# Designing a minibinder against a Micromonospora DUF3846 protein

An arginine stands out from a strand near the end of the target, a DUF3846 domain-containing protein from Micromonospora, offering a positive charge right beside a row of hydrophobic side chains. We approach this site with a 76-residue minibinder.

Target sequence: MTYLVIDPDGALHVRDRPPTLDAINAEVGDGGTDRVPLGVNARGFVNDVGHLAGLPRNVVGSLLLMCCGAAHQPYAGPVVVVGWDRHAWDGVEIRSLPPEVLEALRGLHTDIRTVVDGGVPRDRCDPLWVAQVREAAAFVAAADTPTITIRRGLPT

Starting binder: SLPVIYRERVRDDDGNLITFDISQTGEGLYHVKLVVTDDDGNVLDEDYYDAEVSSGPFWMTMHLIARLVLRIWRAR

Predicted complex (target, then binder):
């Protein structure tokens, strides 16, 4: 059973253990998880309020999620990627990453790291794609984190 | 009433739908209406919050407001 974790420094780790909600919570830290929909048979998880809790911004992890169909926004802290079965009959959609998805994500991670480091991947070398990843990396790295204060309100 | 400028929906663990309607009440000031509905559309809960924010990217800020409100609402 496997899932991926991308550290905020960009390192990818393959976990050889069941992707349970408890395991995901342990990876992303206390305070809750934010589920990040992807356009593939996978799902991302990040700390629910990682930017506000002062977790480091995850440039590589954000780019990987965005390349997989996630919303184009910065993500903070460790990024977890698990398999996802939206048709799960037992109501538990979380799955191990299929081997072909795992290999595709490892390859994508390598190519994203290459672009972030200022290079061009050998195989994924379309100049438009490389430019888009560089532009997205600059956005993710530079976006301001807002200060937010919430109070109970009145009905409107 | 002020127009909704951002809406986010989240499924909770019980399958209920939580909807966040955010409207702007001033510069850096927002009002959040939180509504919980079941699969039949019945309103199970309704709550209200006000947010004060600094500058930041709009979509990131709106999402973070919704996540903070969700966290506060769940802690009740």

That arginine is the target's Arg152. The binder pairs its fourth strand with the target's Thr147 to Gly153, and lays its helix across Ile148, Ile150 and Leu52, reaching Asp34 and Asp48. Every structure and binding effect here comes from computation, not experiment. Each mutant is made from the best design so far, the incumbent, and changes always refer to the binder.

## D50T

The binder's Asp50 forms a backbone hydrogen bond with the target's Arg151. Would one anticipate D50T to bind less well than the starting design?

No, better binding is predicted. Thr50 keeps that pairing and adds hydrogen bonding to the backbone of the target's Gly153. Threonine favors strands, which plausibly helps extend the shared sheet. This mutant becomes the incumbent.

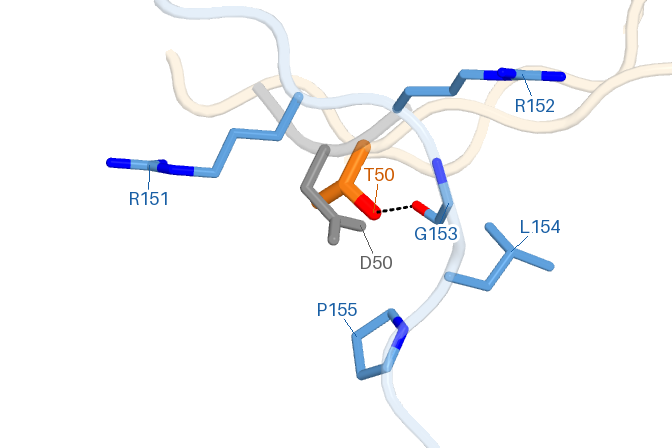
D50T beside the target's Arg151 to Pro155, with the old side chain gray, the new one orange and target residues blue. In every panel, a dashed line is a polar contact in that particular model; only those that persist from model to model count as bonds in the text.

## W59H

Trp59, in the binder's helix, only grazes the target's Gln73. Which better describes W59H: a stronger binder than the incumbent, or a weaker one?

Neither; it is predicted to bind about equally. His59 rests against the target's Ala71 and hydrogen bonds to Gln73, but these contacts bring no clear gain, and the change is set aside.

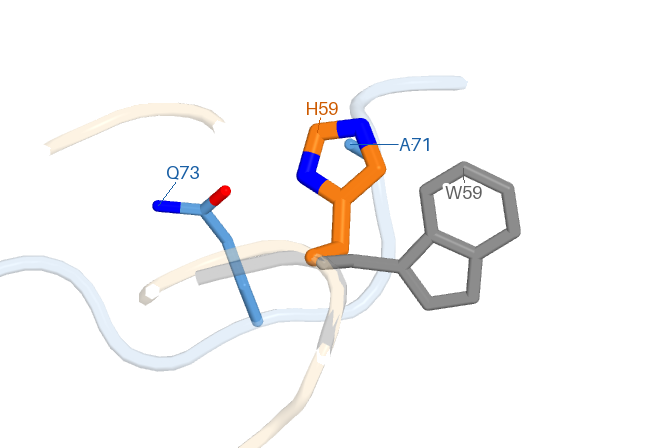
W59H with the target's Ala71 and Gln73.

## H31R

The binder's His31 lies against the target's Leu154 and Pro155. Is H31R harmful or helpful to the complex?

Roughly neutral, by prediction. Arg31 holds on to Leu154 but not Pro155, and the binder's Thr50 lets go of Gly153. This edge of the interface seems to tolerate some rearrangement. His31 stays.

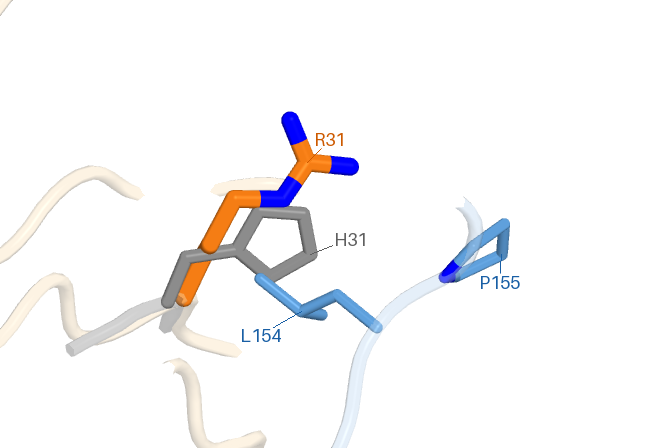
H31R with the target's Leu154 and Pro155.

## Q24R

Gln24, on the binder's second strand, has no lasting contact with the target. Following Q24R, how does binding compare with the incumbent's?

It is predicted to be worse. Arg24 makes no lasting contact either. The binder's Thr50 loses a hydrogen bond to the target's Gly153, but H31R tolerates that loss, so the contacts leave this result unexplained. Gln24 stays.

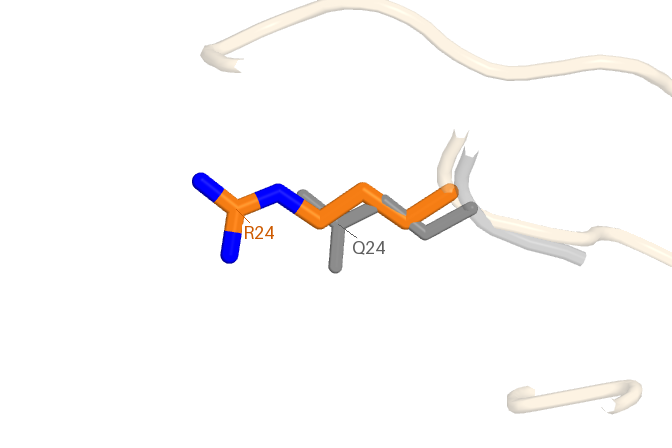
Q24R, with no target residue near enough to be drawn.

## T50V and R67E

The binder's Thr50 bonds to the target's Arg151 and Gly153. Its helical Arg67 forms salt bridges with the target's Asp34 and Asp48 and a hydrogen bond to the Thr33 backbone. Would one expect T50V with R67E to bind less well than the incumbent?

Yes, far weaker binding is predicted, and no reliable complex emerges. Valine lacks threonine's hydroxyl, and glutamate would bring negative charge up to the aspartates. Either could hurt, and the pair is dropped.

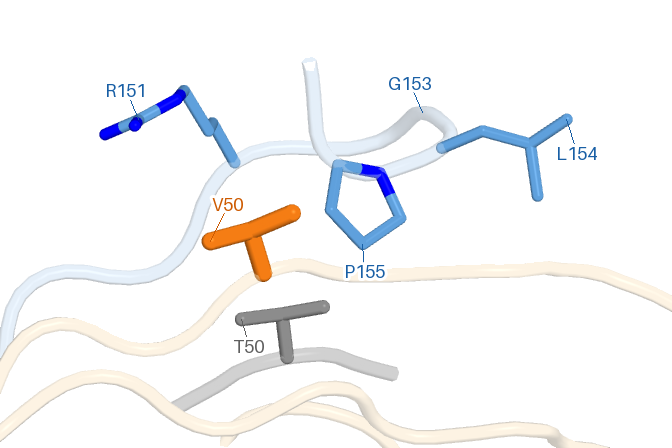
T50V, one of this mutant's changes, with the target's Arg151, Gly153, Leu154 and Pro155.

## D47E

Asp47, on the binder's pairing strand, nestles against the target's Arg152 in a salt bridge. Does D47E make a stronger binder or a weaker one?

A weaker one, in the prediction. Glu47 only brushes Arg152. Although new contacts appear around the binder's helix, the longer side chain apparently fits the arginine poorly in this design. The incumbent keeps Asp47.

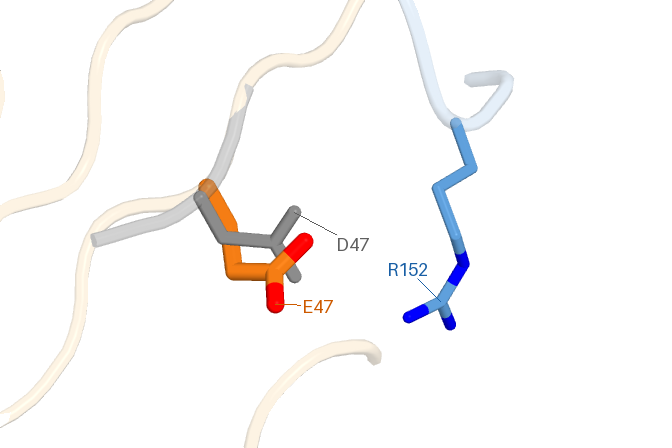
D47E with the target's Arg152.

## V4I and W59H

The binder's Val4 sits in a loop with no stable hold on the target, while Trp59 skims the target's Gln73. Is V4I with W59H harmful or helpful?

It is predicted to help. His59 again meets the target's Ala71 and Gln73, and the binder's Pro57 and Met60 gain contact with Ala143 and Gln73, respectively. Since W59H alone is neutral, Ile4 makes the difference in this setting. It has no steady target contact, so its effect may be indirect. Both changes enter the incumbent.

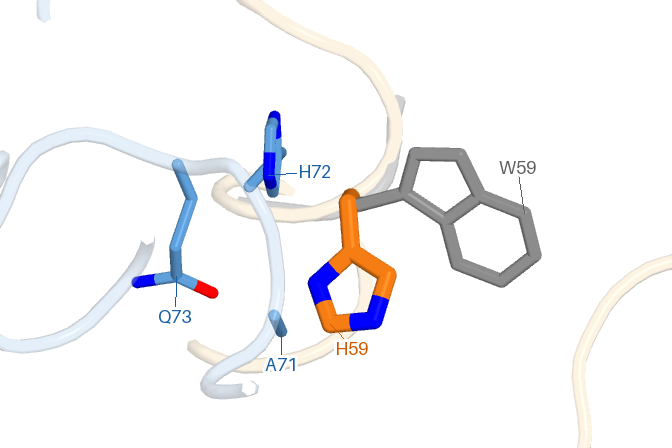
W59H, one of this mutant's changes, with the target's Ala71, His72 and Gln73.

## R67F

The binder's Arg67 bridges the target's Asp34 and Asp48. After R67F, how does the binder compare with the incumbent?

It is predicted to bind far worse, with no dependable placement on the target. A rigid, uncharged ring is probably a poor partner for this acidic patch. Arg67 stays.

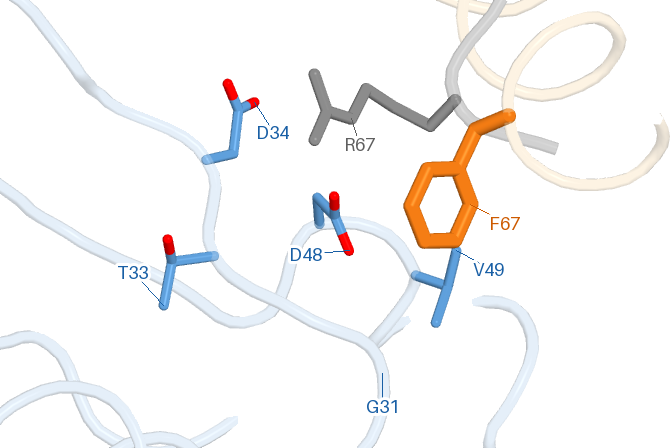
R67F with the target's Gly31, Thr33, Asp34, Asp48 and Val49.

## Y49D and M60S

The binder's Tyr49 covers the target's Ile150, Arg151 and Arg152, while Met60 fits against His51, Gln73 and Pro74. Would one anticipate weaker binding from Y49D with M60S?

Yes, much weaker, and the modelled arrangement is too uncertain to read. Both changes trade a large packing side chain for a small polar one, likely leaving gaps, though their shares of the loss are unknown. Neither is kept.

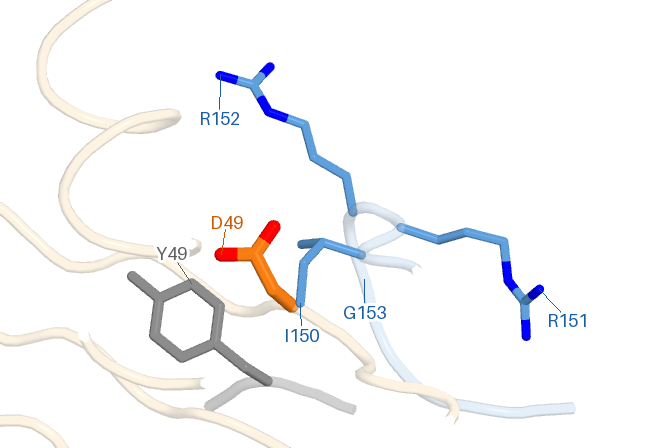
Y49D, one of this mutant's changes, with the target's Ile150 to Gly153.

## R71A

Arg71, late in the binder's helix, hydrogen bonds to the target's Gly31 backbone, leans on Val49 and forms a salt bridge with Asp48. Is the R71A mutant a stronger binder or a weaker one?

A far weaker one is predicted. Ala71 makes no lasting contact, and the binder's Arg67 also loses its salt bridge to the target's Asp34. Alanine presumably lacks both the reach and the charge for this spot. Arg71 stays.

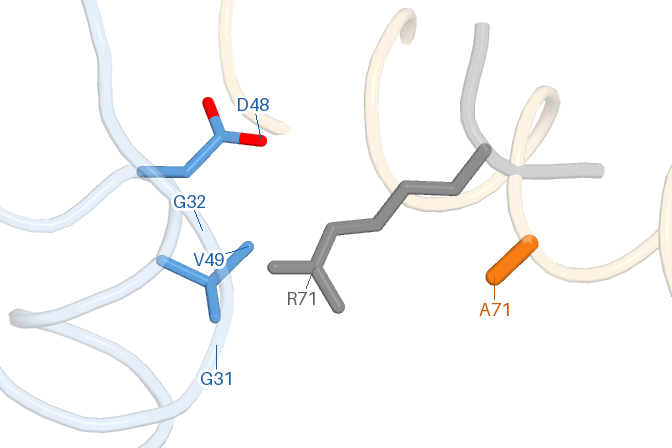
R71A with the target's Gly31, Gly32, Asp48 and Val49.

## R67Y

Return to the binder's Arg67, paired with the target's Asp34 and Asp48. Does R67Y harm or help the complex?

The computed effect is very harmful. Tyr67 lies against the target's Val49 and Leu52 instead, and the binder's His63 loses Asp34 as well. The new hydrophobic contact apparently cannot repay the lost polar network, and the mutant is discarded.

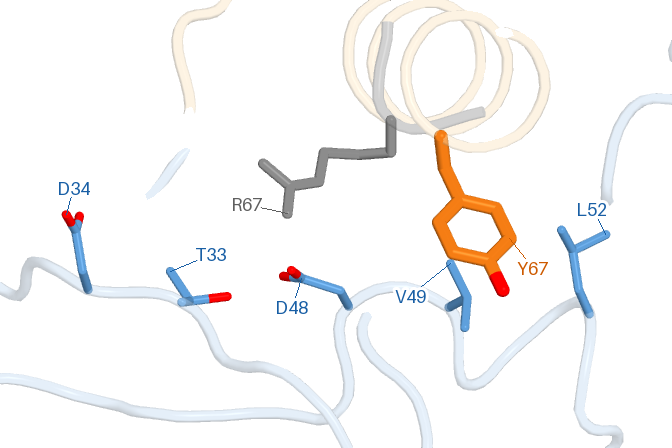
R67Y with the target's Thr33, Asp34, Asp48, Val49 and Leu52.

## R67M

R67M replaces the same aspartate-bridging arginine with a flexible, uncharged chain. How does this mutant compare with the incumbent?

It is expected to bind far worse. Met67 scarcely reaches the target's Asp48 and Val49, and the binder's Arg71 loses its hydrogen bond to Gly31. Length and flexibility alone do not seem to substitute for arginine, which stays.

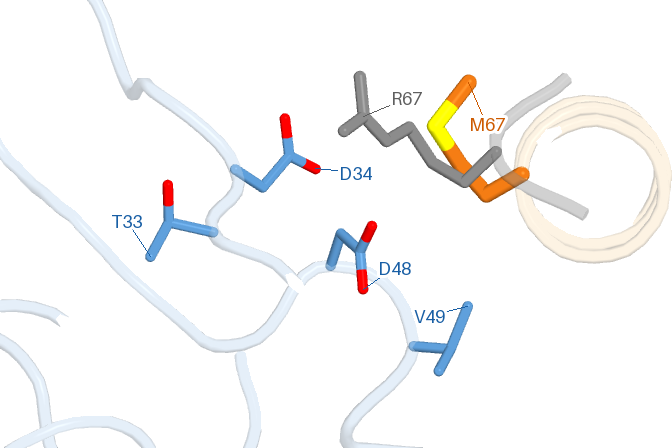
R67M with the target's Thr33, Asp34, Asp48 and Val49.

## E52K

The binder's Glu52 pairs with the target's Thr149 through its backbone. Would one expect E52K to bind less well than the incumbent?

Yes, far weaker binding is anticipated. Lys52 keeps the pairing, but the binder's Ser54 loses a hydrogen bond to the target's Thr147, and Pro57 leaves Phe139 and Ala143. Positive charge may be unwelcome beside a target strand carrying Arg151 and Arg152, though no direct clash is seen. Glu52 stays.

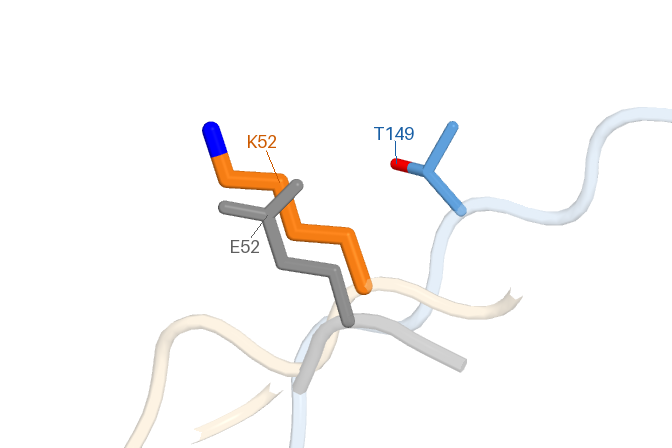
E52K with the target's Thr149.

## D47E with Ile4 and His59 in place

The binder's Asp47 still forms its salt bridge with the target's Arg152. In this background, does D47E give a stronger binder or a weaker one?

A stronger one is predicted. Glu47 now keeps the salt bridge, and the binder's Met60 regains contact with the target's Pro146. The same change was unfavorable earlier, so glutamate's extra length may suit only certain seatings of the binder. D47E joins the incumbent.

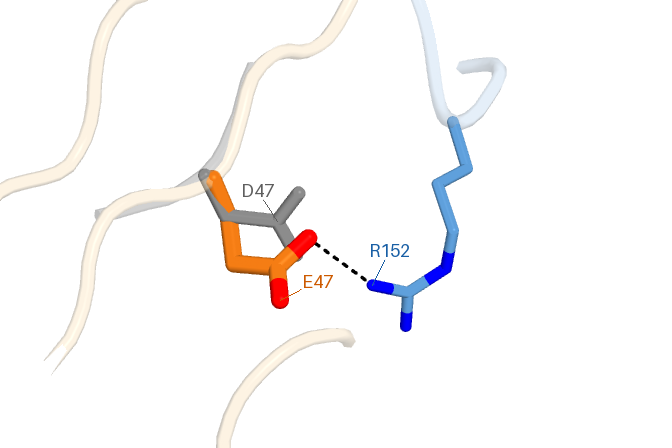
D47E with the target's Arg152.

## T61V and R67I

The binder's Thr61 rests on the target's Pro146, and Arg67 engages Asp34 and Asp48. Is T61V with R67I harmful or helpful?

Neither; the prediction is roughly neutral. Val61 keeps Pro146, Ile67 sits against Asp48, and the binder's Ser55 gains a hydrogen bond to the target's Asp144. So Arg67's salt bridges are not indispensable. Isoleucine may fit unusually well, or Val61 may compensate, but neither change is tested alone. The incumbent stands.

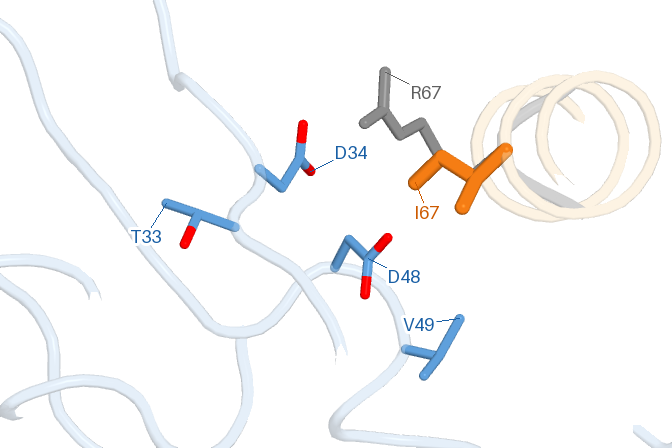
R67I, one of this mutant's changes, with the target's Thr33, Asp34, Asp48 and Val49.

## E47D and Y48R

The binder's Glu47 pairs with the target's Arg152, while Tyr48 bonds to Gly153 through its backbone and touches Leu154. Following E47D and Y48R, how does binding compare?

It is predicted to be comparable. Asp47 makes the salt bridge, and Arg48 keeps the backbone bond while losing Leu154. The main interactions survive, which may explain the tie, although opposing effects could cancel. Neither change is adopted.

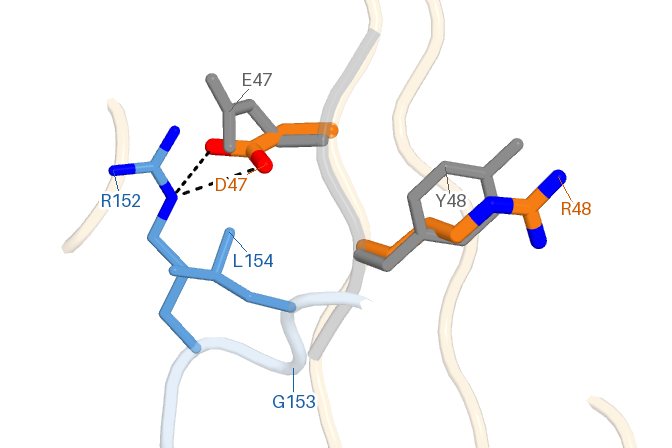
E47D and Y48R with the target's Arg152, Gly153 and Leu154.

## R67Q

R67Q puts a neutral, polar amide where the binder's Arg67 meets the target's Asp34 and Asp48. Would one anticipate weaker binding than the incumbent's?

Yes, the modelled binding is much weaker. Gln67 touches Asp48 but cannot form a salt bridge, and the binder's Arg71 loses its own bridge to that aspartate. The lost charge pairing probably contributes, though the T61V and R67I mutant shows it can be offset. Arg67 stays.

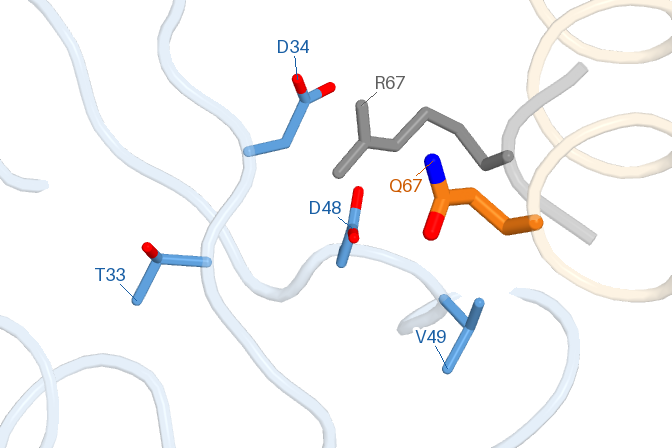
R67Q with the target's Thr33, Asp34, Asp48 and Val49.

## R71K

The binder's Arg71 engages the target's Gly31, Asp48 and Val49. Which describes R71K: a stronger binder or a weaker one?

Neither; equivalent binding is predicted. Lys71 reproduces the hydrogen bond, the salt bridge and the packing. Taken with R71A, this suggests that a long, positive side chain is what counts here. With nothing gained, Arg71 remains.

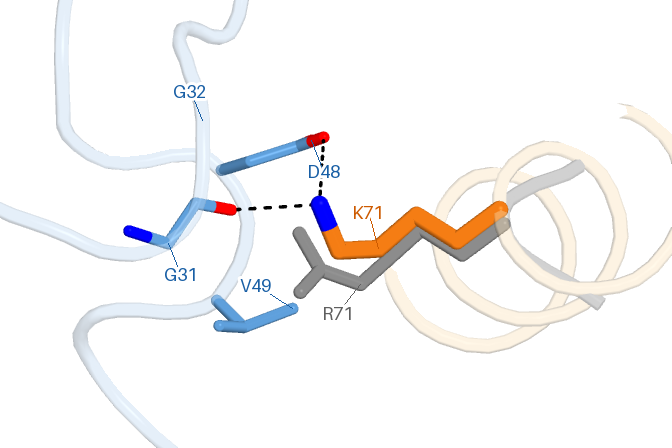
R71K with the target's Gly31, Gly32, Asp48 and Val49.

## A51E and E52R

The binder's Ala51 lightly touches the target's Thr149 and Ile150, and Glu52 pairs with the Thr149 backbone. Is A51E with E52R harmful or helpful?

Very harmful, by prediction. Glu51 presses on Ile150 and Arg52 keeps the pairing, but the binder's Thr50 loses its bonds to the target's Gly153. The result echoes E52K, yet placing a carboxylate against isoleucine could also be costly. Both changes are dropped.

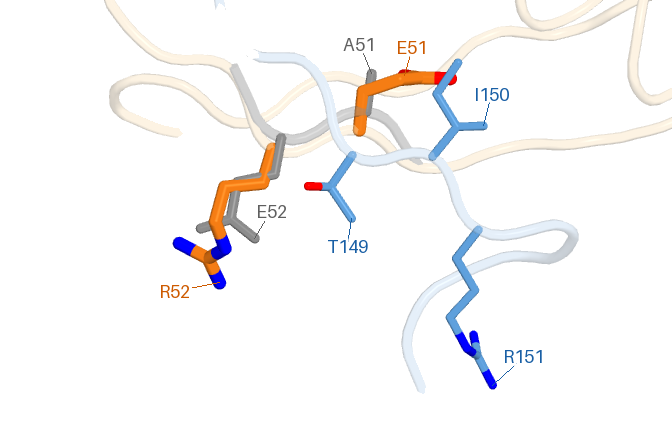
A51E and E52R with the target's Thr149, Ile150 and Arg151.

## What this target wants

The best design carries V4I, D47E, D50T and W59H. It is predicted to bind far better than the start, with a confidently modelled interface.

Final binder: SLPIIYRERVRDDDGNLITFDISQTGEGLYHVKLVVTDDDGNVLDEEYYTAEVSSGPFHMTMHLIARLVLRIWRAR

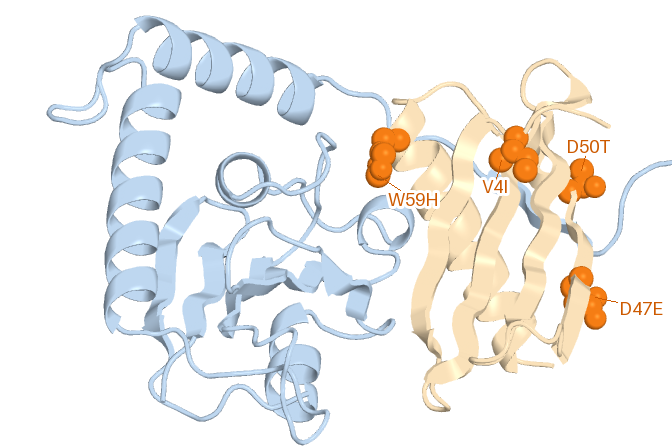
The whole final complex, with the target pale blue, the binder pale orange and the side chains that differ from the start as orange spheres.

The predictions favor a binder strand paired along the target's Thr147 to Gly153, with threonine at binder position 50 and an acid at 47 facing Arg152. Whether aspartate or glutamate serves better depends on the rest of the design. The models also keep the binder's Tyr49, Val53, Met60, Leu64, Ile65, Leu68, Val69 and Ile72 against the largely hydrophobic surface around the target's Pro74, Leu52, Ile148 and Ile150, though most of these go unvaried. Histidine at binder position 59 is favored in company with Ile4.

At the target's Asp34 and Asp48, the predictions favor arginine at binder position 67 and arginine or lysine at 71. The only tolerated replacement at 67 is isoleucine, together with Val61. They disfavor aromatic residues, methionine or glutamine at 67, alanine at 71, positive charge at 52, arginine at 24, and shrinking Tyr49 and Met60 together to small polar residues.